# Side-chain swaps in an antibody Fv against a DUF3347 domain-containing protein

The starting design was an antibody Fv seated mainly against the loops of its target, a DUF3347 domain-containing protein. Every structure and every effect on binding described here was computed by a predictive model, and none was measured.

Target: MQNENQLKSVFDNYFVVKNAMIYSAGNATSIASKELFTAIKNVKMDKPEMDVHMVWMKVVNKIKEDAEHIADTKDKKNQRNHFTTLSKDIYTLINVAKYEVPVYFQFCPMHNGGKGANWVSKENTVKNPYYGSQMLSCGKTVETIK

Starting design: VH: QVQLQESGPGLVKPSETLSLTCTVSGGSVSSGGYFWGWIRQPPGKGLEWIGSIFIGGMTSYNPSLKSRVTISVDTSKNQFSLKMNSMTAADTAVYYCARYRIEEDEEDDDITIVYVDYWGQGTLVTVSS VL: QSALTQPPSVSGAPGQRVAISCTGSSANIGPGNTVHWYQQLPRTAPKLLIYGNNKRPSGVPDRFSGSQSGTSASLVITGLQPEDEADYFCQSFVLNSMIVVFGTGTKVTVL

The predicted pose of the binder on its target:
Amino acid sequence: MQNENQLKSVFDNYFVVKNAMIYSAGNATSIASKELFTAIKNVKMDKPEMDVHMVWMKVVNKIKEDAEHIADTKDKKNQRNHFTTLSKDIYTLINVAKYEVPVYFQFCPMHNGGKGANWVSKENTVKNPYYGSQMLSCGKTVETIK
Amino acid sequence: QVQLQESGPGLVKPSETLSLTCTVSGGSVSSGGYFWGWIRQPPGKGLEWIGSIFIGGMTSYNPSLKSRVTISVDTSKNQFSLKMNSMTAADTAVYYCARYRIEEDEEDDDITIVYVDYWGQGTLVTVSS
Amino acid sequence: QSALTQPPSVSGAPGQRVAISCTGSSANIGPGNTVHWYQQLPRTAPKLLIYGNNKRPSGVPDRFSGSQSGTSASLVITGLQPEDEADYFCQSFVLNSMIVVFGTGTKVTVL
């Protein structure tokens, strides 16, 4: 009954990964990303809207690969690097599939060697997943996705 | 090699707005890995960071100055600018534009290395009636 | 926004060793926060001398060295030369607030 519900588990598990990264917890992040990987594998789309289906096909292998890489390591640097690309693809997907509440596309200019990095959050308050407690408040909301 | 050149008035009247521009050559204000900012030095005194502008347009300002300061970038001219309102004699200083380099430590990406790798020549701004 | 604390001046004869301290707090010097040093010759802009606590950019003589321990950093000049007479500033970056913090400055006098 809800094409949105078909992807809800992917988004919910993405947010669990993001929250685990906020506390710089490599093991907890790995565990959360195993659940994200499973959620991605288990997506079955019945009669999705065309734009949702097209974006899903474009991103599914990329987000699955990033989720697997994050899950297979406890190294924070590796997890953060893959989370950068994961977040861009999740942004593309959540923009068309929509989540049940507004979400916030956020940006910190300091990560990725100063090229910056994004993430998606359910909270407008910035809690940076790339730096843990050292730079928790680095970032701003650059887009609200309704 | 990157070069930074300040331009703007050397004399500003009290209560008026200072407007300075930094022209960047040999590099781009849009390059990742860097951010740009302004630092001032009152005669005979130390260095005071005014504020910085980062890739994507985010700014950070010295809390003691932020109500009066705006830093902006013009990518088409490869420039960034300082606007400081309500100037007083205490604002008389040499004003430097600067490029900051951002590096991550090779062993621990919780360590971020941020330093000025290029300074402008500096321009004296005097606030006097 | 609190400046890093440096002694106002240090002095030494040619050939001697001088050390300049830079003292902060856990918020601005310590794990995750590195210290950088700038030399400012009279009537010139500052220039980078040491970055990342102890790294020398190309062209800086090896008689300049830096270190960091706890909430303090140190710049050491060995084999002091007359051209080393300058002001020296330390600097850190407060990651959580994205604030640049300079030290109060130290004048090195060569006797």
């Amino acid at each position: 009954m809800q094409n949105e519900n078909q992807l809800k588990s992917v988004f919910d598990n993405y947010f669990v990964v993001k929250n685990a990264m906020i506390y710089s917890a490599g093991n907890a992040t790995s565990i959360a990303s195993k659940e994200l990987f499973t959620a991605i594998k288990n997506v079955k789309m019945d009669k999705p809207e065309m734009d949702v289906h097209m974006v899903w096909m474009k991103v599914v292998n990329k987000i699955k690969e990033d989720a697997e890489h994050i899950a297979d390591t406890k190294d924070k640097k590796n997890q953060r690097n893959h989370f950068t690309t994961l977040s861009k693809d999740i942004y593309t997907l959540i923009n068309v599939a929509k989540y049940e509440v507004p979400v916030y596309f956020q940006f910190c200019p300091m990560h990725n060697g100063g090229k910056g990095a994004n993430w998606v959050s359910k909270e407008n308050t910035v809690k940076n997943p790339y730096y843990g407690s050292q730079m928790l408040s680095c970032g701003k909301t650059v887009e609200t996705i309704k | 090699q990157v070069q930074l050149q300040e331009s703007g008035p050397g004399l500003v009247k009290p209560s008026e707005t200072l407007s300075l521009t930094c022209t960047v050559s040999g590099g781009s204000v849009s390059s990742g890995g860097y951010f740009w900012g302004w630092i001032r030095q009152p005669p005979g005194k130390g260095l005071e960071w005014i504020g910085s502008i980062f890739i994507g347009g985010m700014t950070s300002y010295n809390p003691s100055l932020k109500s009066r300061v705006t830093i902006s970038v013009d990518t088409s001219k490869n420039q960034f600018s300082l606007k400081m309102n309500s100037m007083t004699a205490a604002d008389t200083a040499v004003y430097y534009c600067a490029r900051y380099r951002i590096e991550e430590d090779e062993e621990d990406d919780d360590i971020t290395i941020v330093y000025v790798d290029y300074w402008g020549q500096g321009t004296l701004v005097t606030v006097s009636s | 926004q609190s400046a890093l604390t440096q002694p106002p001046s240090v002095s030494g004869a040619p050939g001697q060793r001088v050390a300049i301290s830079c003292t902060g707090s856990s918020a601005n010097i310590g794990p995750g926060n590195t210290v950088h040093w700038y030399q400012q010759l009279p009537r010139t802009a500052p220039k980078l001398l040491i970055y990342g606590n102890n790294k020398r950019p190309s062209g800086v003589p090896d008689r300049f060295s830096g270190s960091q321990s706890g909430t303090s950093a140190s710049l050491v000049i060995t084999g002091l030369q007359p051209e080393d007479e300058a002001d020296y500033f330390c600097q850190s970056f407060v990651l959580n607030s994205m604030i640049v913090v300079f030290g109060t400055g130290t004048k090195v006098t060569v006797l």

Numbering is sequential along each chain. Antibody residues are marked heavy or light, and all others belong to the target.

Heavy Phe54 and light Met98, helped by hydrophobic neighbours, covered the target's Pro109 and Met110. In CDR-H3, heavy Asp109 and heavy Asp110 faced a basic patch formed by Lys76, Lys77 and Arg80, while CDR-L3 followed the loop from Gln134 to Cys138. Each step tested one swap against the reference, the best design up to that point.

## 1. Heavy Glu104Arg

Heavy Glu104, in CDR-H3, only grazed His111, Asn112 and Gly113. The prediction classified the arginine mutant as affinity-enhancing, and it became the reference. Arginine lay against Tyr131 and hydrogen-bonded to His111, Tyr131 and the Tyr130 backbone. Its reach and hydrogen-bond donors probably outweighed repulsion from nearby Arg80.

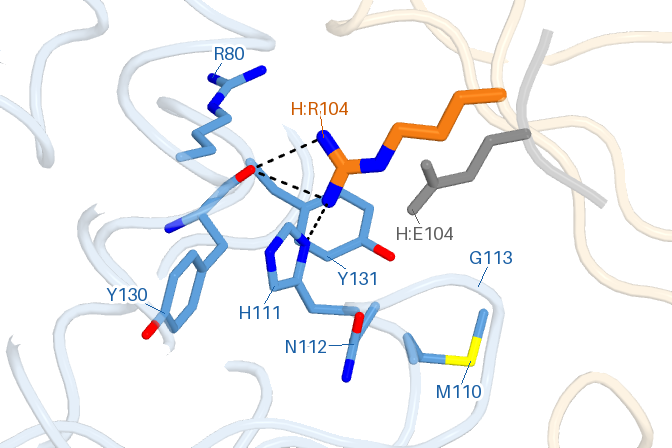
Heavy Glu104Arg, with the old side chain gray, the new one orange, and target residues including Arg80, His111, Tyr130 and Tyr131 blue. Here and below, any dashes link polar atoms that lie close in one sampled model; only those that persist from model to model count as bonds in the text.

## 2. Heavy Met58Trp

Heavy Met58, in CDR-H2, rested on Pro109, Gly139 and Lys140. Once tryptophan was in the sequence, predicted affinity was essentially unchanged, and the reference stood. The larger ring also reached Phe107, without evident benefit.

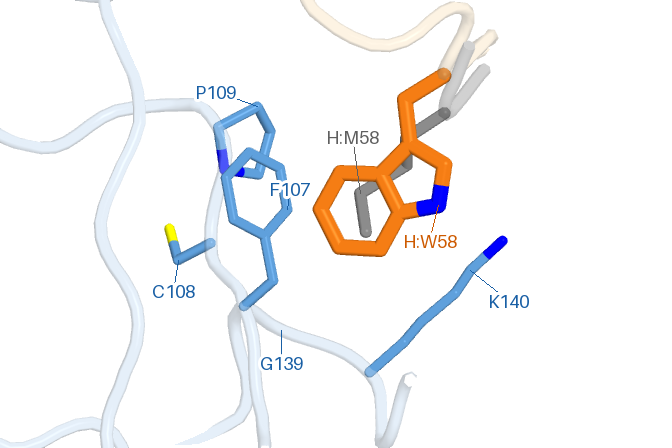
Heavy Met58Trp beside Phe107, Pro109, Gly139 and Lys140.

## 3. Heavy Phe54Tyr

Heavy Phe54, also in CDR-H2, covered Pro109 and Met110. As for the consequences of tyrosine, modelled binding held, and the swap was not kept. The new ring covered the same pair, suggesting that the hydroxyl was tolerated but added little.

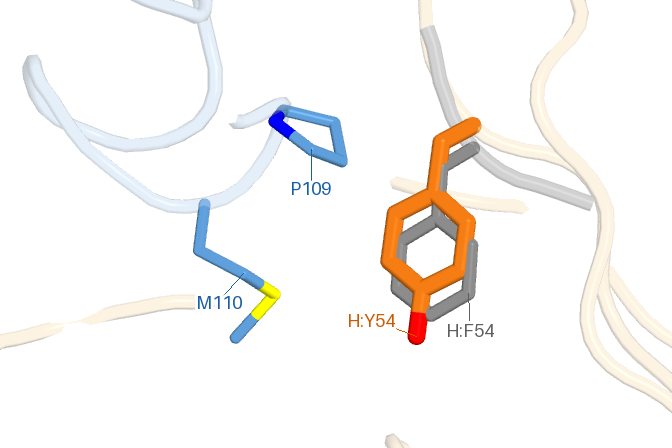
Heavy Phe54Tyr with Pro109 and Met110.

## 4. Heavy Gly56Ser

Heavy Gly56, in CDR-H2, had no lasting contact with the target. Taken on its own, serine appeared to favor binding in the model, and it joined heavy Arg104 in the reference. Serine met Phe107, as did heavy Met58, while other nearby contacts formed or lapsed. A small side chain may have helped the loop settle against this aromatic ring.

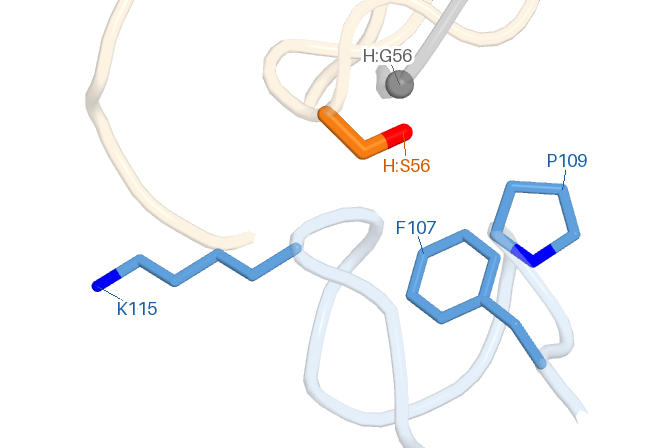
Heavy Gly56Ser near Phe107, Pro109 and Lys115.

## 5. Heavy Met58Trp

With heavy Ser56 present, heavy Met58 touched Phe107, Pro109 and Lys140, but no longer Gly139. The tryptophan mutant's computed classification was affinity-enhancing, and it was carried forward. The indole spanned all of these residues, and heavy Asp108 gained a salt bridge to Lys76. Since this swap had been neutral in step 2, its value apparently depended on the serine.

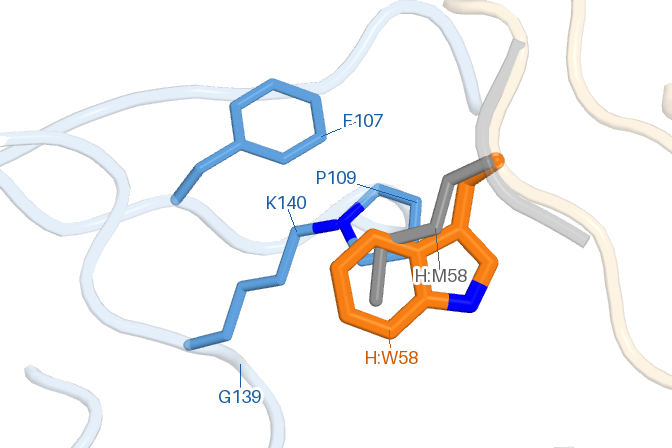
Heavy Met58Trp among Phe107, Pro109, Gly139 and Lys140.

## 6. Heavy Arg104Phe

Heavy Arg104 hydrogen-bonded to His111, Tyr131 and the Tyr130 backbone. Once phenylalanine replaced it, predicted affinity was far lower, so arginine stayed. The ring still leaned on Tyr131 but made none of those bonds, suggesting that bulk alone was insufficient here.

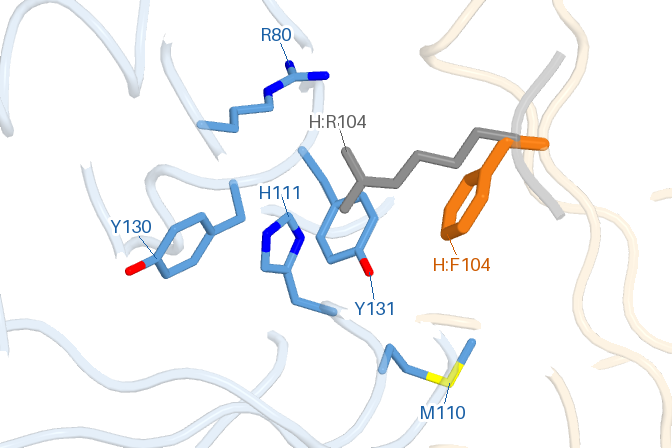
Heavy Arg104Phe with Arg80, His111, Tyr130 and Tyr131.

## 7. Heavy Ile102Leu

Heavy Ile102, in CDR-H3, only brushed Met110, Gly113 and Gly114. The predicted consequence of leucine was that binding held, leaving the reference unchanged. Leucine settled on Met110, while heavy Arg104 lost its hydrogen bond to Tyr131. The effects may have cancelled, or both may have been small.

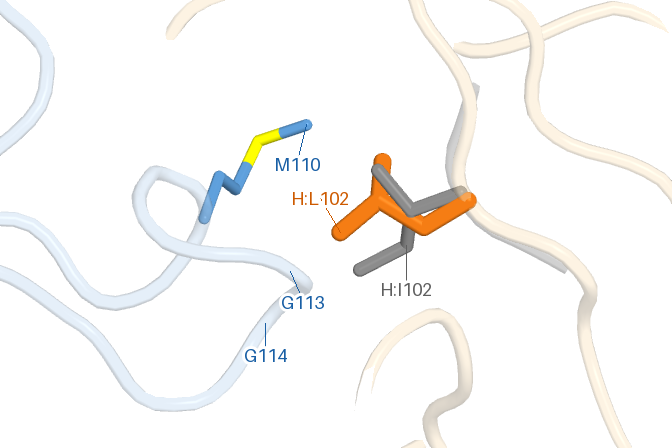
Heavy Ile102Leu near Met110, Gly113 and Gly114.

## 8. Heavy Arg104Asn

Heavy Arg104 stretched across to His111, Tyr130 and Tyr131. By itself, asparagine appeared to disfavor modelled binding strongly, and it was discarded. It made no stable contact, and heavy Asp109 lost its hold on Lys77 and Arg80. Although polar, asparagine was probably too short to reach arginine's partners.

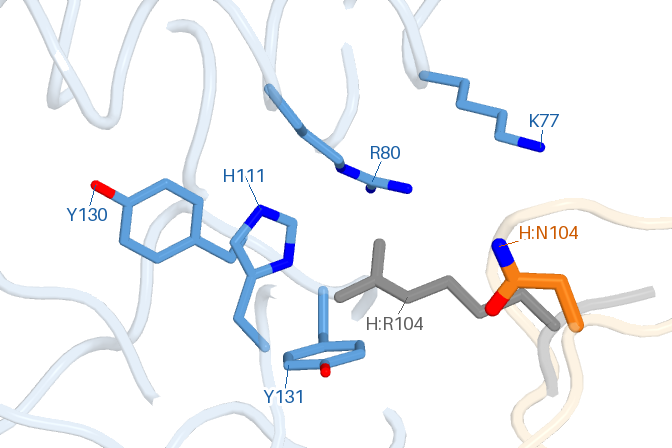
Heavy Arg104Asn with Lys77, Arg80, His111, Tyr130 and Tyr131.

## 9. Heavy Phe54His

Heavy Phe54 by now lay over Pro109, Met110 and Gly114. The histidine mutant was classified as affinity-reducing in the prediction and was dropped. Histidine kept Pro109 and hydrogen-bonded to the Gly114 backbone, but let go of Met110. A smaller, more polar ring probably suited this hydrophobic patch less well, even though heavy Phe35 picked up contact with it.

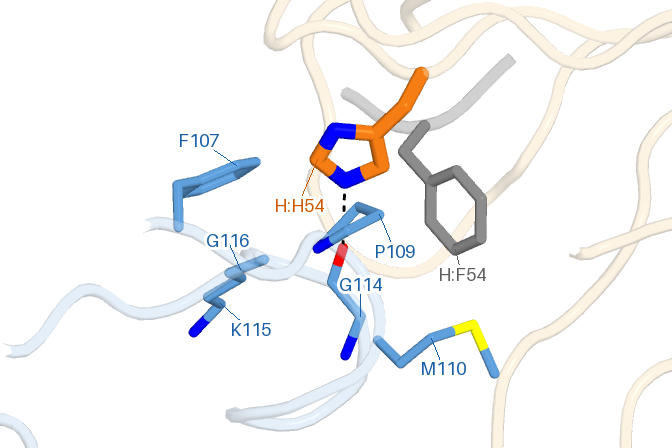
Heavy Phe54His beside Pro109, Met110 and Gly114.

## 10. Light Asn96Pro

Light Asn96, in CDR-L3, touched Met135 and hydrogen-bonded to Ser137 and the backbones of Gln134, Ser137 and Cys138. With proline in the sequence, expected affinity was about the same, and asparagine remained. Proline gave up those bonds and nestled against Met135 and Cys138. Nonpolar contact with these sulfur-containing residues may have compensated.

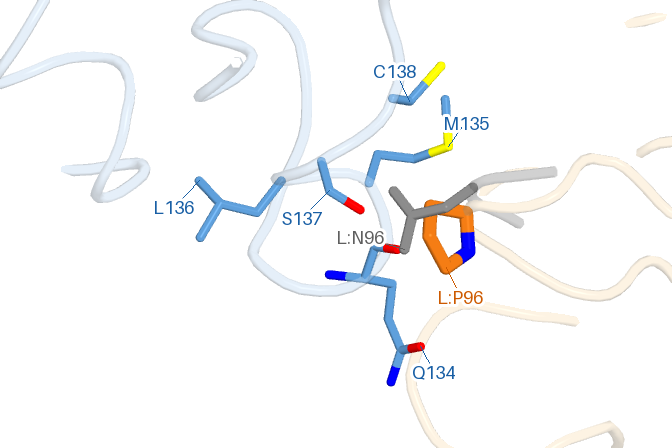
Light Asn96Pro along the target loop from Gln134 to Cys138.

## 11. Heavy Tyr34Asn

Heavy Tyr34, in CDR-H1, scarcely reached Gly113. For asparagine, the computed result was that binding held, and the swap was not adopted. It merely skimmed Gly113 and Gly114, consistent with a peripheral position.

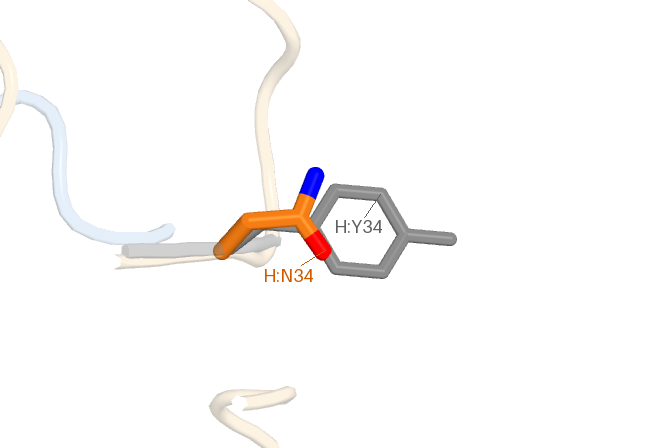
Heavy Tyr34Asn, with no target residue close enough to be drawn.

## 12. Light Met98Leu

Light Met98, in CDR-L3, sat against Pro109, Met110 and Cys138. Taken alone, leucine appeared binding-neutral in the model, so methionine stayed. Leucine retained those partners and added Met135, suggesting that either hydrophobic side chain could fill the space.

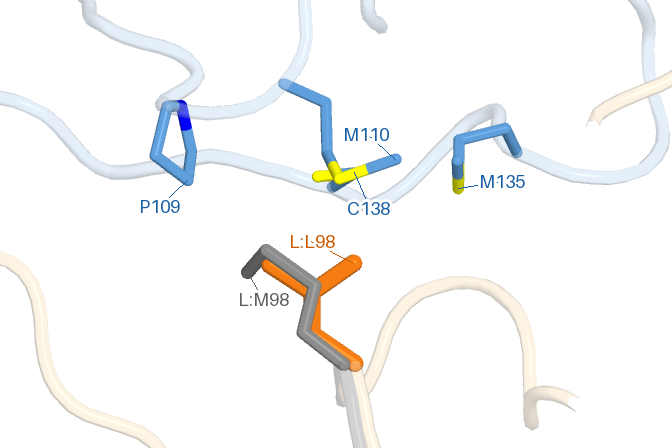
Light Met98Leu among Pro109, Met110, Met135 and Cys138.

## 13. Heavy Phe54Leu

The ring of heavy Phe54 spanned Pro109, Met110 and Gly114. The leucine mutant's predicted classification was strongly affinity-reducing, and it was rejected. Leucine lost Met110, which heavy Phe35 now touched, and heavy Ser56 came away from Phe107. Together with the tyrosine and histidine results, this suggested that a broad aromatic face mattered more than hydrophobicity alone.

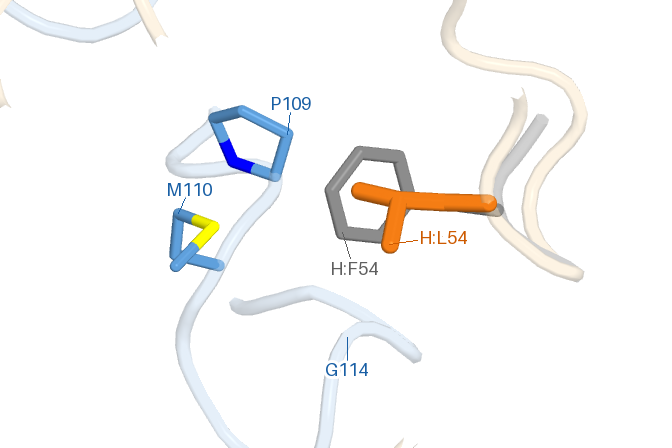
Heavy Phe54Leu with Pro109, Met110 and Gly114.

## 14. Heavy Thr112Asp

Heavy Thr112, in CDR-H3, made glancing contact with Met110, Tyr131 and Met135. Once aspartate was in place, computed affinity was lower, and threonine was retained. Aspartate pressed on Met110 and hydrogen-bonded to Tyr131, but heavy Arg104 lost its bonds to Tyr130 and Tyr131. The carboxylate may have disrupted that network while placing a charge beside nonpolar surface.

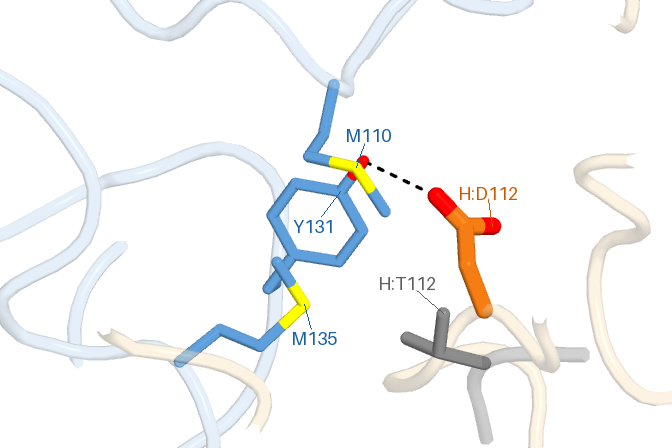
Heavy Thr112Asp near Met110, Tyr131 and Met135.

## 15. Heavy Tyr34Phe

Heavy Tyr34 had only faint contact with Gly113. The modelled consequence of phenylalanine was that binding held, and the reference stood. The contact remained faint, so the hydroxyl seemed dispensable.

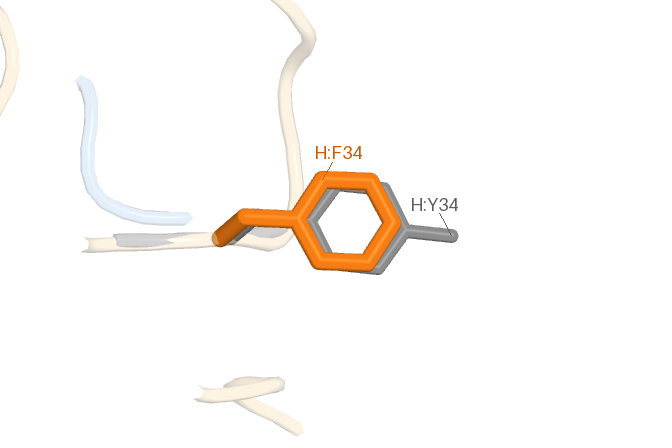
Heavy Tyr34Phe, with no target residue near enough to appear.

## 16. Heavy Asp110Thr

Heavy Asp110, in CDR-H3, formed salt bridges with Lys76 and Arg80 and hydrogen bonds with Ser24 and the Gly132 backbone. On its own, threonine appeared to disfavor predicted binding, and it was not kept. It only rested on Gly132, and heavy Arg104 lost its bonds to His111 and Tyr131. The negative charge had probably anchored the loop to the basic patch.

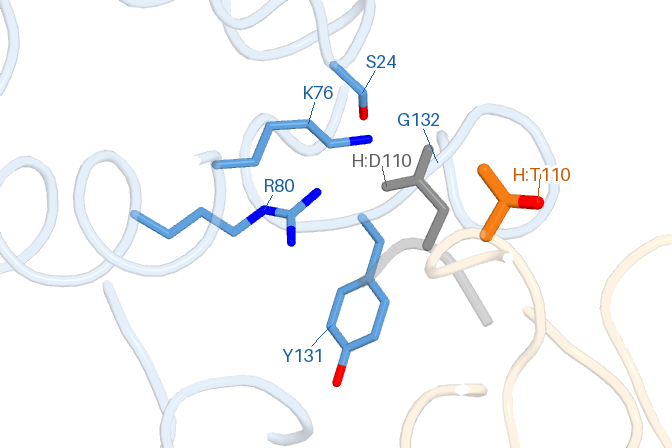
Heavy Asp110Thr with Ser24, Lys76, Arg80 and Gly132.

## The best design and what the target wants

The best design came from step 5 and carried heavy Glu104Arg/Gly56Ser/Met58Trp. Its interface was confidently modelled, and its predicted binding was far better than that of the starting design.

Final design: VH: QVQLQESGPGLVKPSETLSLTCTVSGGSVSSGGYFWGWIRQPPGKGLEWIGSIFISGWTSYNPSLKSRVTISVDTSKNQFSLKMNSMTAADTAVYYCARYRIERDEEDDDITIVYVDYWGQGTLVTVSS VL: QSALTQPPSVSGAPGQRVAISCTGSSANIGPGNTVHWYQQLPRTAPKLLIYGNNKRPSGVPDRFSGSQSGTSASLVITGLQPEDEADYFCQSFVLNSMIVVFGTGTKVTVL

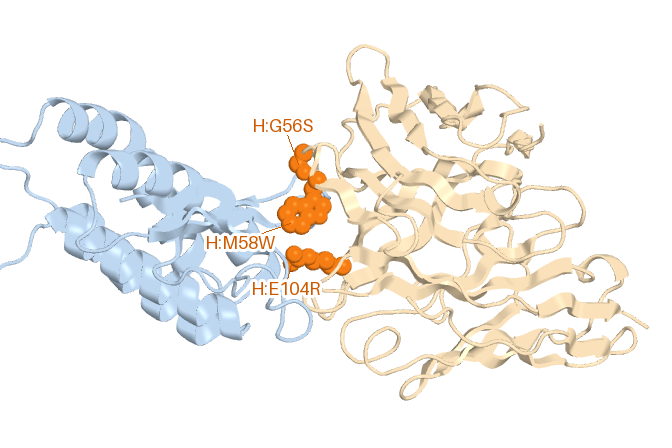
The whole final complex, with the target pale blue, the binder pale orange and the side chains that differ from the start as orange spheres.

The predictions favored a six-membered aromatic ring at heavy 54 over Pro109 and Met110, with serine at heavy 56 and tryptophan at heavy 58 together beside Phe107. In CDR-H3, they favored arginine at heavy 104, a long hydrogen-bond donor reaching His111, Tyr130 and Tyr131, and aspartate at heavy 110, a negative charge facing Lys76 and Arg80. Heavy 34, heavy 102, light 96 and light 98 tolerated the swaps tried, without gain.

The predictions argued against leucine or histidine at heavy 54, a short or nonpolar side chain at heavy 104, aspartate at heavy 112, and removing the charge at heavy 110.